# A minibinder against a Pecentumvirus DUF3268 domain-containing protein

Target sequence: MKKEIPTKCPLCKGDVKYTSNANLYGKEYGNGMCYMCTSCRASSGVVSLSSREPSSTISDKSMKILKKACYGLLDQASRSCHTDQDDIMEQLAVLMKVSVDDLFNWLTKGELLKATAILSDSDNFRRATNSNKRKFYGY

Starting binder sequence: MTRSARMFQLFLEKLGEGLKKSEPEKLSIFNKVSEELLKEDLKEGEVPIAPLAARAFKAFKKNGIDLSEEIFEKAFSEAFDIVEAEQ

In silico complex, binder last:
């Protein structure tokens, strides 16, 4: 499902515009464009220049730090439970009552904090069995 | 004091402000848990803020303090903004 093009910032209600990402970073990166809030400078990347699809909800720096942490914690949970990251993400989505497709780019700041708490405790997830361990590591 | 430790201290203070408004009778337990969390953080050196926030959530819940997602989000945002302004 495509996410809508943002026009208002969910953090500060300011106007969001499609603009050069040099306005955030001082020089262009990737495909060069972003959605940026004109008031608080929270932003989203762009999946492709032709579609102009946003790659995430409009996010501030603290949200971007939390997303990076979620990926690190996901790796740790996958290793602790001896199962792949996709399985951990499916279980996480059930626990959070969100779509797995919303992880992690489409979460609110509060949802990102909740995700870090759940991922930090591997007891929240099913472990692989001994037979599943052989499949998981035998590749 | 490291930046992460400063942010965590502010985060716990802001959580306490939220708790005082909603469940002030739990402040004594909250302060005890917060003091333990800060002591553990100082022993470990620099720990990233997201794992520290997750530890806090778990520790408070274990002690019967179930702070709302809104209180956590506000506390995290305010602490982050203060630390950014100090740089």
């Amino acid at each position: 499902m495509k996410k809508e093009i943002p026009t208002k910032c969910p953090l500060c209600k300011g106007d969001v515009k499609y603009t050069s990402n040099a306005n955030l970073y001082g020089k262009e990166y990737g495909n060069g464009m972003c959605y940026m809030c004109t008031s608080c400078r929270a932003s989203s990347g762009v999946v492709s220049l032709s579609s102009r699809e946003p790659s995430s909800t409009i996010s501030d720096k603290s949200m971007k730090i939390l997303k990076k942490a979620c990926y690190g914690l996901l790796d740790q949970a996958s290793r602790s439970c001896h199962t792949d990251q996709d399985d951990i993400m499916e279980q996480l989505a059930v626990l959070m009552k969100v779509s797995v497709d919303d992880l992690f780019n489409w979460l609110t700041k509060g949802e990102l904090l909740k995700a870090t708490a759940i991922l930090s405790d591997s007891d929240n997830f099913r472990r692989a069995t001994n037979s599943n361990k052989r499949k998981f590591y035998g590749y | 004091m490291t930046r992460s430790a400063r942010m965590f201290q502010l985060f716990l203070e802001k959580l306490g402000e939220g708790l005082k408004k909603s469940e002030p009778e739990k402040l004594s337990i909250f302060n005890k848990v917060s003091e333990e969390l800060l002591k553990e953080d100082l022993k470990e050196g620099e720990v990233p803020i997201a794992p520290l926030a997750a530890r806090a959530f778990k520790a408070f819940k274990k002690n019967g303090i179930d702070l709302s997602e809104e209180i956590f989000e506000k506390a995290f945002s305010e602490a982050f903004d203060i630390v950014e302004a100090e740089q």

The 87-residue binder meets a mostly helical surface of the DUF3268 domain-containing protein, using its own helices 3 and 4. All structures and effects described here come from computational prediction, not measurement, and real binding may differ.

On binder helix 4, F76 rests against target S62, L66 and L113, and F80 against target K61, S62 and I65. Binder E73 lies over target K109 and G110, binder S77 hydrogen-bonds to target K109, and binder E84 forms a salt bridge with target K61. On helix 3, binder F57 contacts target A117 and binder K58 pairs with target D121. Binder R3, on helix 1, sits near the like charge of target K61.

## Polar contacts on helices 3 and 4

The first variant combines K58E and E73Q. Binder K58 forms the salt bridge with target D121, while binder E73 touches target K109 and G110 and hydrogen-bonds to the G110 backbone. For the binder in complex with the target, the pair is predicted to reduce affinity, so the starting design remains the incumbent. The variant cannot be placed reliably on the target. An acid facing D121 and the loss of an acid near K109 could both hurt, but their effects cannot be separated.

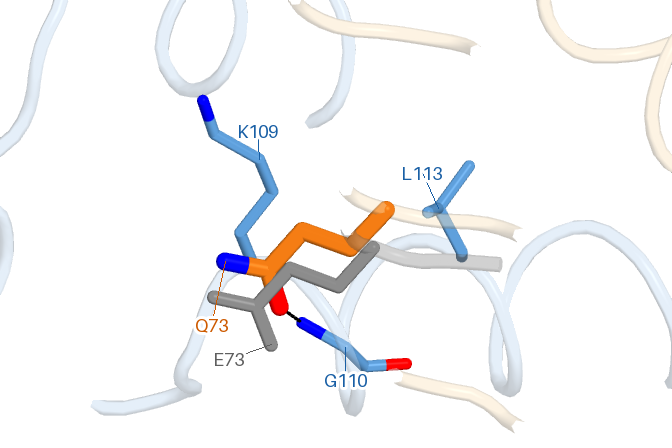
E73Q beside target K109, G110 and L113, with the old side chain in gray, the new one in orange and target residues in blue. Here and below, any dashes link polar atoms that lie close in one sampled model; a bond that most other predictions lack is treated as absent in the text.

E69N changes a helix 4 glutamate that only grazes target G110, E111 and K114. Its predicted effect on binding is negative. No dependable bound structure emerges, and the faint original contacts do not explain the loss.

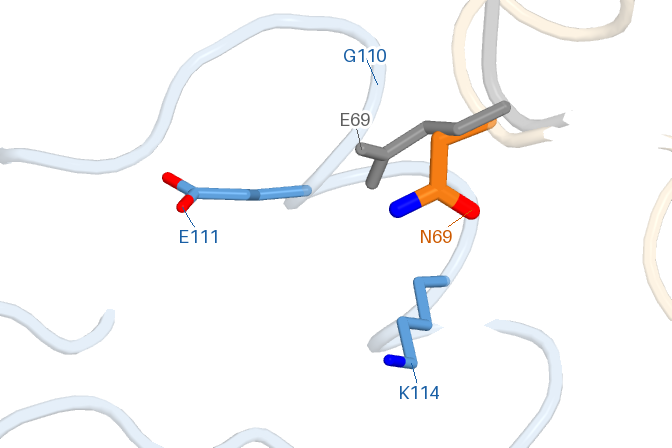
E69N with target G110, E111 and K114.

E73F puts an aromatic ring in place of the glutamate that lies against target K109 and bonds to the backbone of target G110. Relative to the incumbent, it is expected to weaken the association. Its binding geometry is uncertain, but a bulky ring with neither charge nor hydrogen-bonding groups probably suits this polar spot poorly.

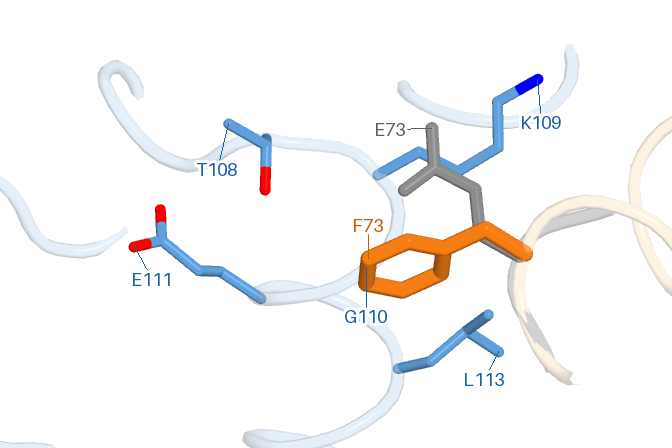
E73F laid onto the earlier design's pose, with target T108, K109, G110, E111 and L113.

K58N replaces the helix 3 lysine that pairs with target D121 by a shorter, neutral amide. It makes the modelled interaction much stronger, and this variant becomes the incumbent. Binder N58 gives up the salt bridge, settles against target A117, and hydrogen-bonds to the A117 backbone and to target S120. Binder A54 also comes into contact with target T116. The likely lesson is that a short side chain making close hydrogen bonds can be worth more than a salt bridge at the end of a flexible lysine.

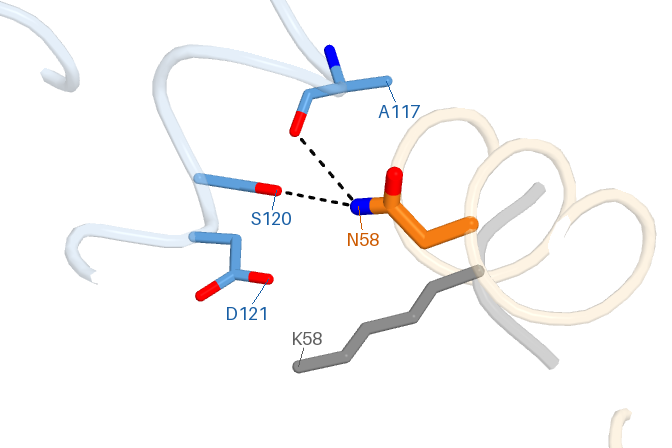
K58N with target A117, S120 and D121.

## Around target L113, K114 and A117

P51K and F72L come together. Binder P51, on helix 3, has no lasting contact with the target, and binder F72, on helix 4, only brushes target L113. The pair is computed to enhance affinity, and both mutations are carried forward. K51 stays clear of the target, L72 lightly touches target L113 and K114, and binder E69 now rests on K114. Removing a proline may steady helix 3, or the smaller leucine may let helix 4 seat better, but neither mutation is tested alone.

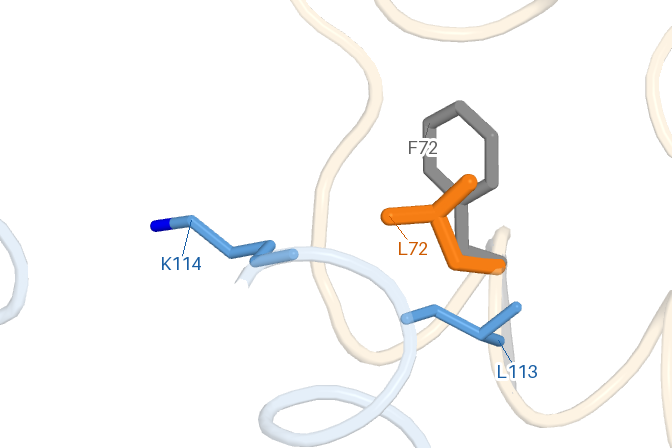
F72L with target L113 and K114.

E69N returns in this new background, where binder E69 contacts target G110, forms a salt bridge with target K114 and sits near the like charge of target E111. The predicted effect on binding is neutral, and E69 stays. N69 still touches G110 and K114 and hydrogen-bonds to the lysine. Binder L72 gains contact with target K114, while binder E73 gains contact with target G110 and a hydrogen bond to target T108. These may offset the lost salt bridge. The same mutation is unfavorable in the starting design, so its effect appears to depend on context.

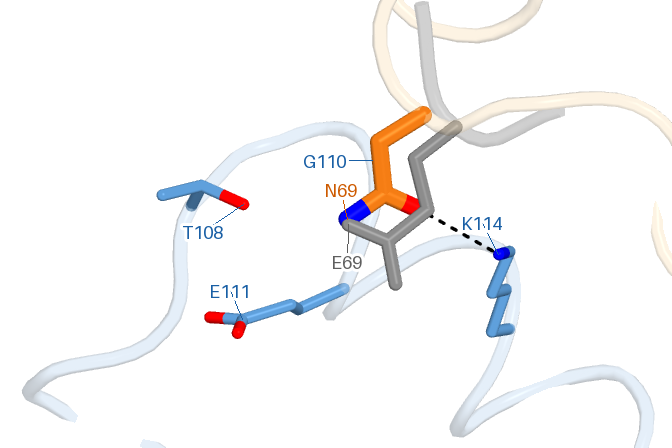
E69N with target T108, G110, E111 and K114.

The next variant carries A54R and L72M. Binder A54 sits against target T116 and A117, and binder L72 skims target L113 and K114. Relative to the incumbent, the pair is predicted to weaken the association greatly. The binder adopts a different pose, with R54 against target R79 and Y139, despite the like charge of R79, and M72 without a stable contact. Arginine probably cannot fit where alanine meets the target helix, although the methionine may contribute.

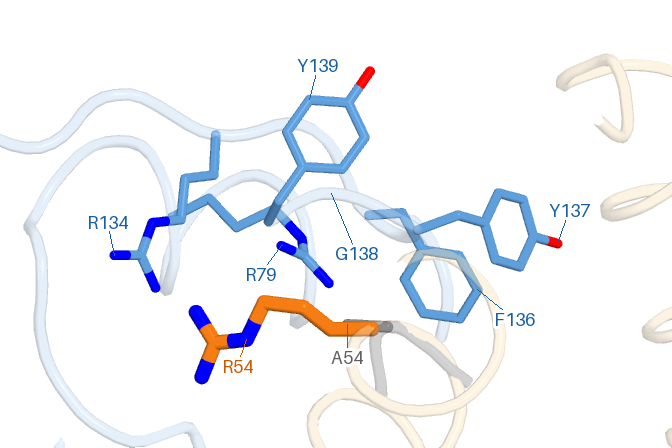
A54R with the old binder laid onto the new pose, showing target R79, Y139 and nearby residues.

F57I trades the helix 3 ring lying on target K114 and A117 for a smaller, branched side chain. It makes the predicted interaction stronger and joins the incumbent. I57 contacts target L113 and A117, and binder L72 now presses on target K114, although binder E69 loses its salt bridge to that lysine. Isoleucine seems to match the nonpolar patch of L113 and A117 better than the ring does.

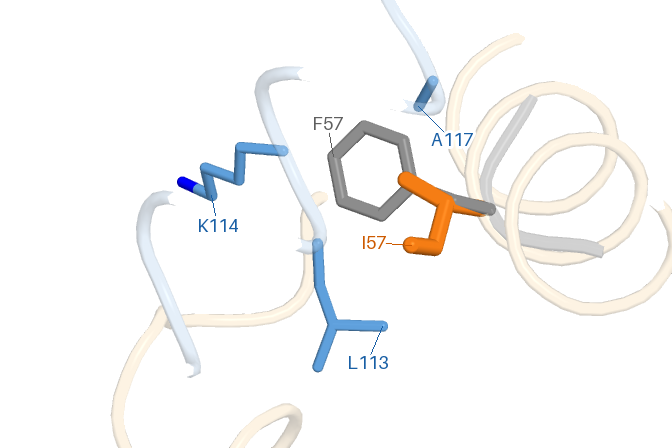
F57I with target L113, K114 and A117.

L72V shortens the binder leucine that now rests on target L113 and K114. In the modelled complex, it is an affinity-neutral change, and leucine is retained. V72 reaches only L113. Binder E69 recovers its salt bridge with target K114 but leaves target G110, which binder E73 now lies against, and binder N58 loses its hydrogen bond to target S120. The gains and losses plausibly cancel.

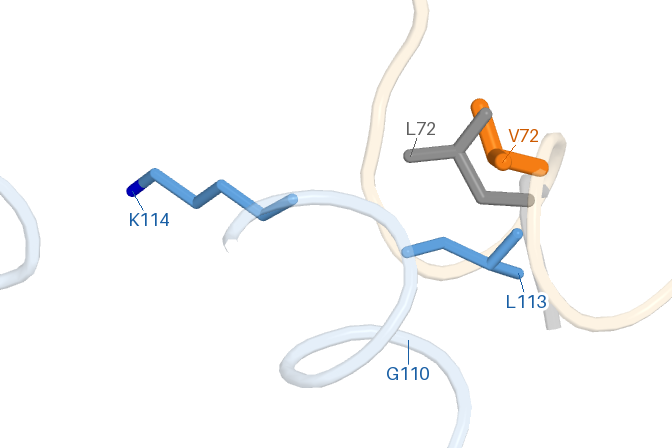
L72V with target G110, L113 and K114.

## The aromatic face of helix 4 and the preceding loop

L67A is paired with F80L. Binder L67, in the loop before helix 4, just reaches target K114, whereas binder F80 covers target K61, S62 and I65. The expected effect on binding is negative. The backbone of A67 hydrogen-bonds to K114, but L80 keeps only S62, and binder L72 comes away from target L113. Reduced coverage at position 80 is a likely cause, though the loop mutation cannot be excluded.

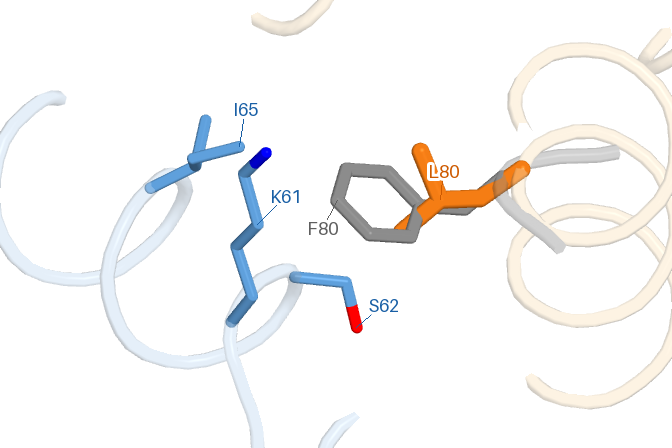
F80L with target K61, S62 and I65.

F76S removes the binder ring that spans target S62, L66 and L113. Relative to the incumbent, it sharply weakens the computed association. S76 touches only target K109, and the disruption spreads along helix 4: L72 leaves target L113, E73 loses its bond to the backbone of target G110, and F80 leaves target K61. Binder D81 also ends up near the like charge of target D60. This suggests that F76 is a hydrophobic anchor that holds its neighbors in position.

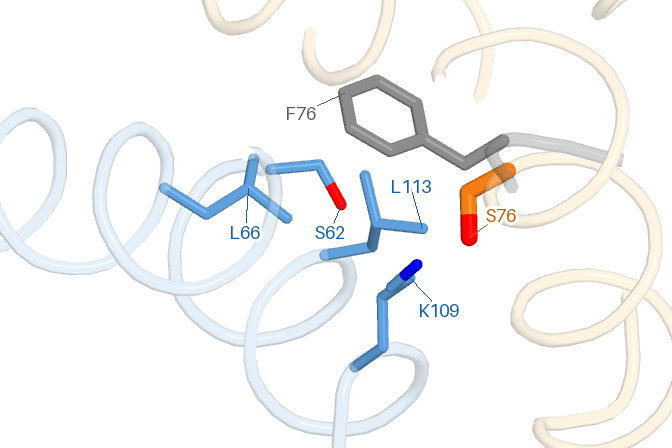
F76S with target S62, L66, K109 and L113.

Another variant joins K32S to F80L. Binder K32, on helix 2, makes no consistent target contact, while F80 lies across target K61, S62 and I65. Together the mutations make the predicted interaction weaker. S32 remains off the interface, and L80 again touches only S62. Two unfavorable variants with the same lost contacts point toward F80L, although neither isolates it.

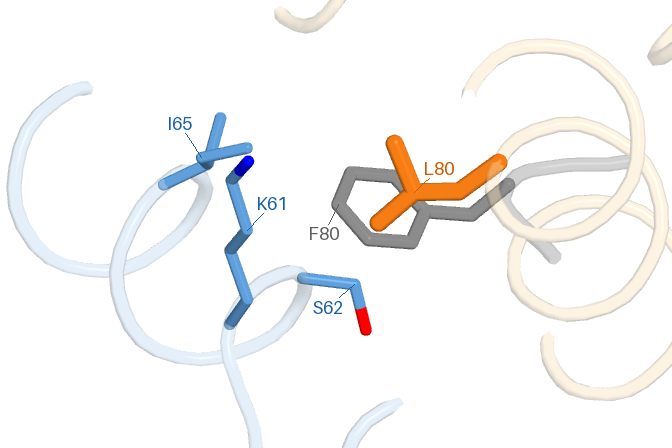
F80L beside target K61, S62 and I65.

D66R reverses the charge of a binder loop residue in glancing contact with target K114. The change is predicted to be affinity-neutral and is not kept. R66 has no persistent contact with the target, while binder E69 regains its salt bridge with K114. Position 66 is probably too peripheral for its charge to matter much.

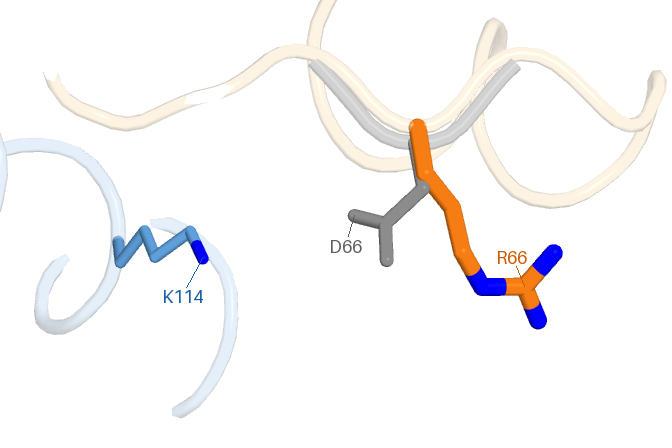
D66R with target K114.

L72V and F80Q together alter the binder leucine on target L113 and K114 and the binder ring on target K61, S62 and I65. Their modelled effect on binding is strongly negative. V72 keeps L113, but Q80 scarcely reaches S62. Binder F76 loses target L66, and the salt bridge from binder E84 to target K61 disappears. Since L72V alone is neutral, the polar glutamine is the likelier cause, perhaps aggravated by the smaller valine.

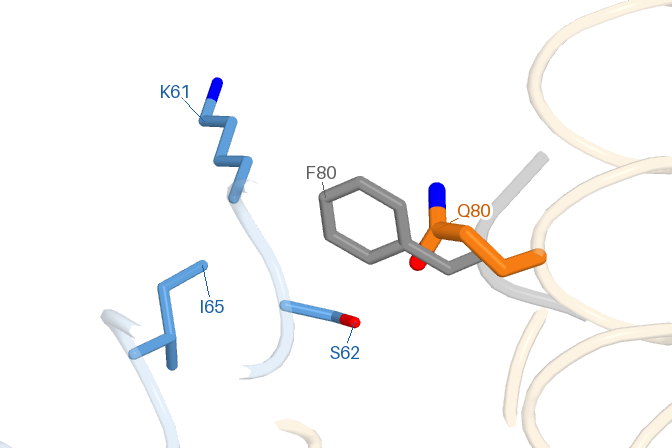
F80Q with target K61, S62 and I65.

## The periphery and the patch around target G110

E69L removes a binder charge that lies against target G110, E111 and K114, close to the acid group of E111. Relative to the incumbent, it is not expected to alter the association. L69 touches the same residues, and binder F76 adds contact with target K109. Any relief of repulsion from E111 appears too small to matter, and glutamate stays.

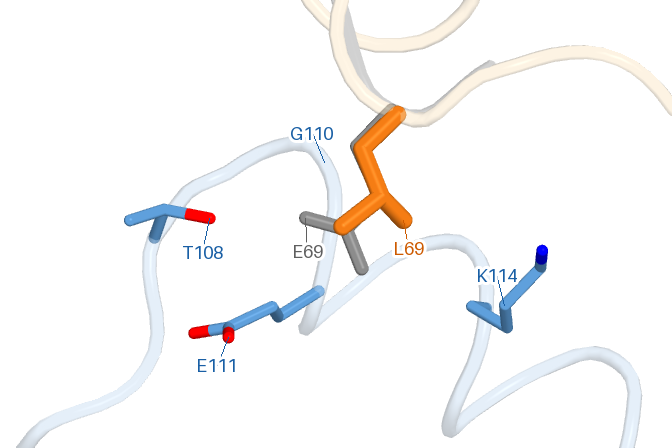
E69L with target T108, G110, E111 and K114.

F30H changes a helix 2 residue that has no regular contact with the target. It makes the predicted interaction neither stronger nor weaker. H30 is also away from the interface, which probably accounts for the result.

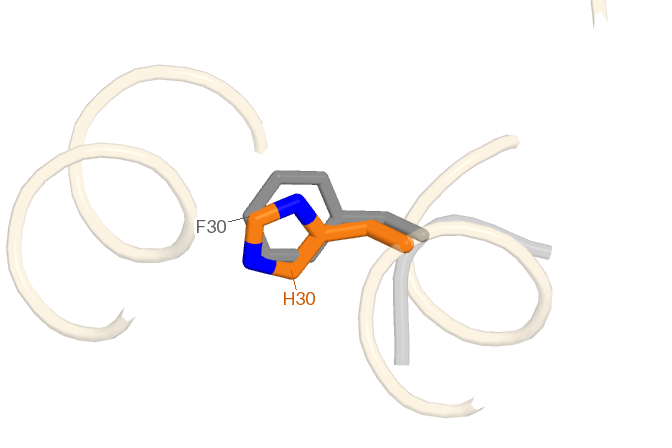
F30H, with no target residue close enough to be drawn.

I49E introduces an acid on helix 3, where isoleucine only grazes target I65. For the binder in complex with the target, this is computed to be an affinity-neutral change. E49 makes no lasting contact, so the original touch likely contributes little.

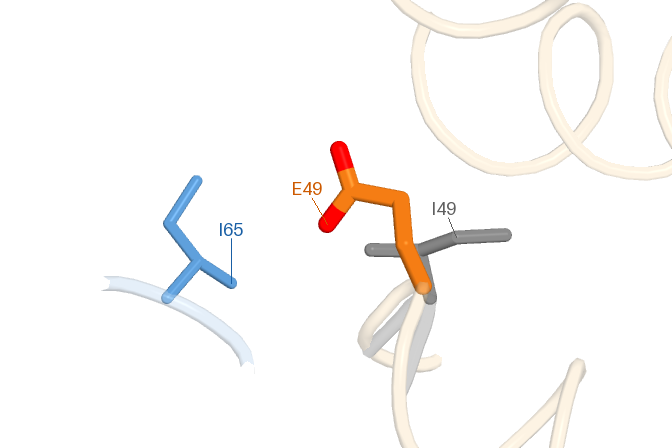
I49E with target I65.

E73I replaces the binder glutamate that rests on target K109 and hydrogen-bonds to the backbone of target G110. Its predicted effect on binding is negative. I73 lies against both residues but cannot make the side-chain hydrogen bond, and binder L72 loses target L113. As with E73F, nonpolar bulk seems a poor substitute for an acid here.

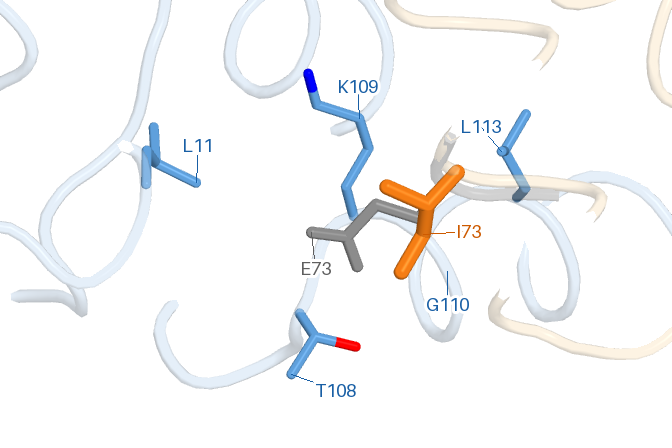
E73I with target L11, T108, K109, G110 and L113.

E69N and E73D change the binder glutamate on target G110, E111 and K114 and the one that touches target K109 and bonds to G110. Relative to the incumbent, the pair leaves the modelled association about the same and is not adopted. N69 contacts G110 and hydrogen-bonds to K114. D73 stays on K109 without the backbone bond, and binder F76 also reaches K109. Negative charge at position 73 may therefore matter more than that particular hydrogen bond, although N69 could be compensating.

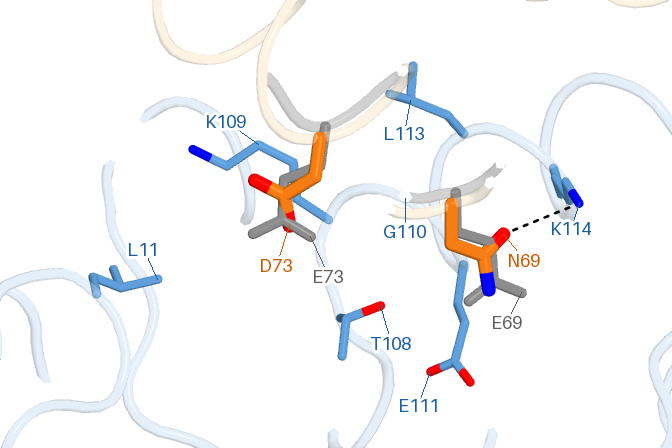
E69N and E73D with target K109, G110, E111, K114 and nearby residues.

## The interface as a whole

The best design in the series carries P51K, F57I, K58N and F72L. It is predicted to bind far better than the starting design, and its interface is modelled with confidence.

Final binder sequence: MTRSARMFQLFLEKLGEGLKKSEPEKLSIFNKVSEELLKEDLKEGEVPIAKLAARAINAFKKNGIDLSEEILEKAFSEAFDIVEAEQ

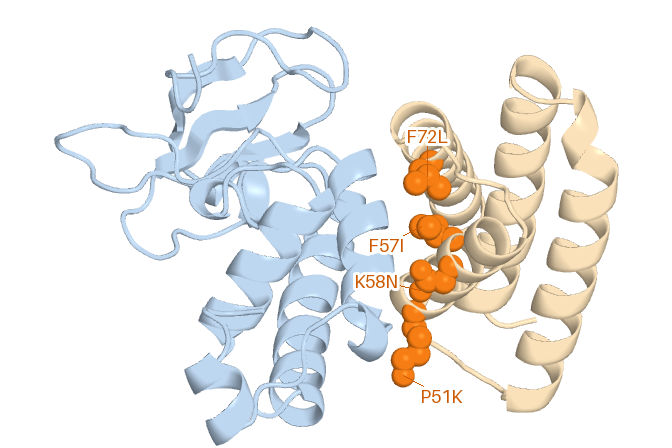
The final complex, with the target in pale blue, the binder in pale orange and side chains that differ from the start as orange spheres.

The predictions favor large hydrophobic side chains on binder helix 4, with F76 over target S62, L66 and L113, and F80 over target K61, S62 and I65. Near target L113, K114 and A117, they favor aliphatic residues: isoleucine at binder position 57, and leucine or valine at 72. A small residue at 54 appears to suit the close approach to target T116.

Among the polar positions, they favor asparagine at 58, bonded to target S120 and the A117 backbone, and an acid at 73 beside target K109. Binder S77 and E84 hold polar contacts with target K109 and K61, respectively, though neither is varied. Position 69 tolerates asparagine or leucine in the later backgrounds, and the substitutions at 30, 49 and 66 make little difference.

The predictions argue against shrinking either helix 4 phenylalanine or making it polar, against a hydrophobic residue at 73, and, less certainly, against a long charged side chain at 54 or an acid at 58.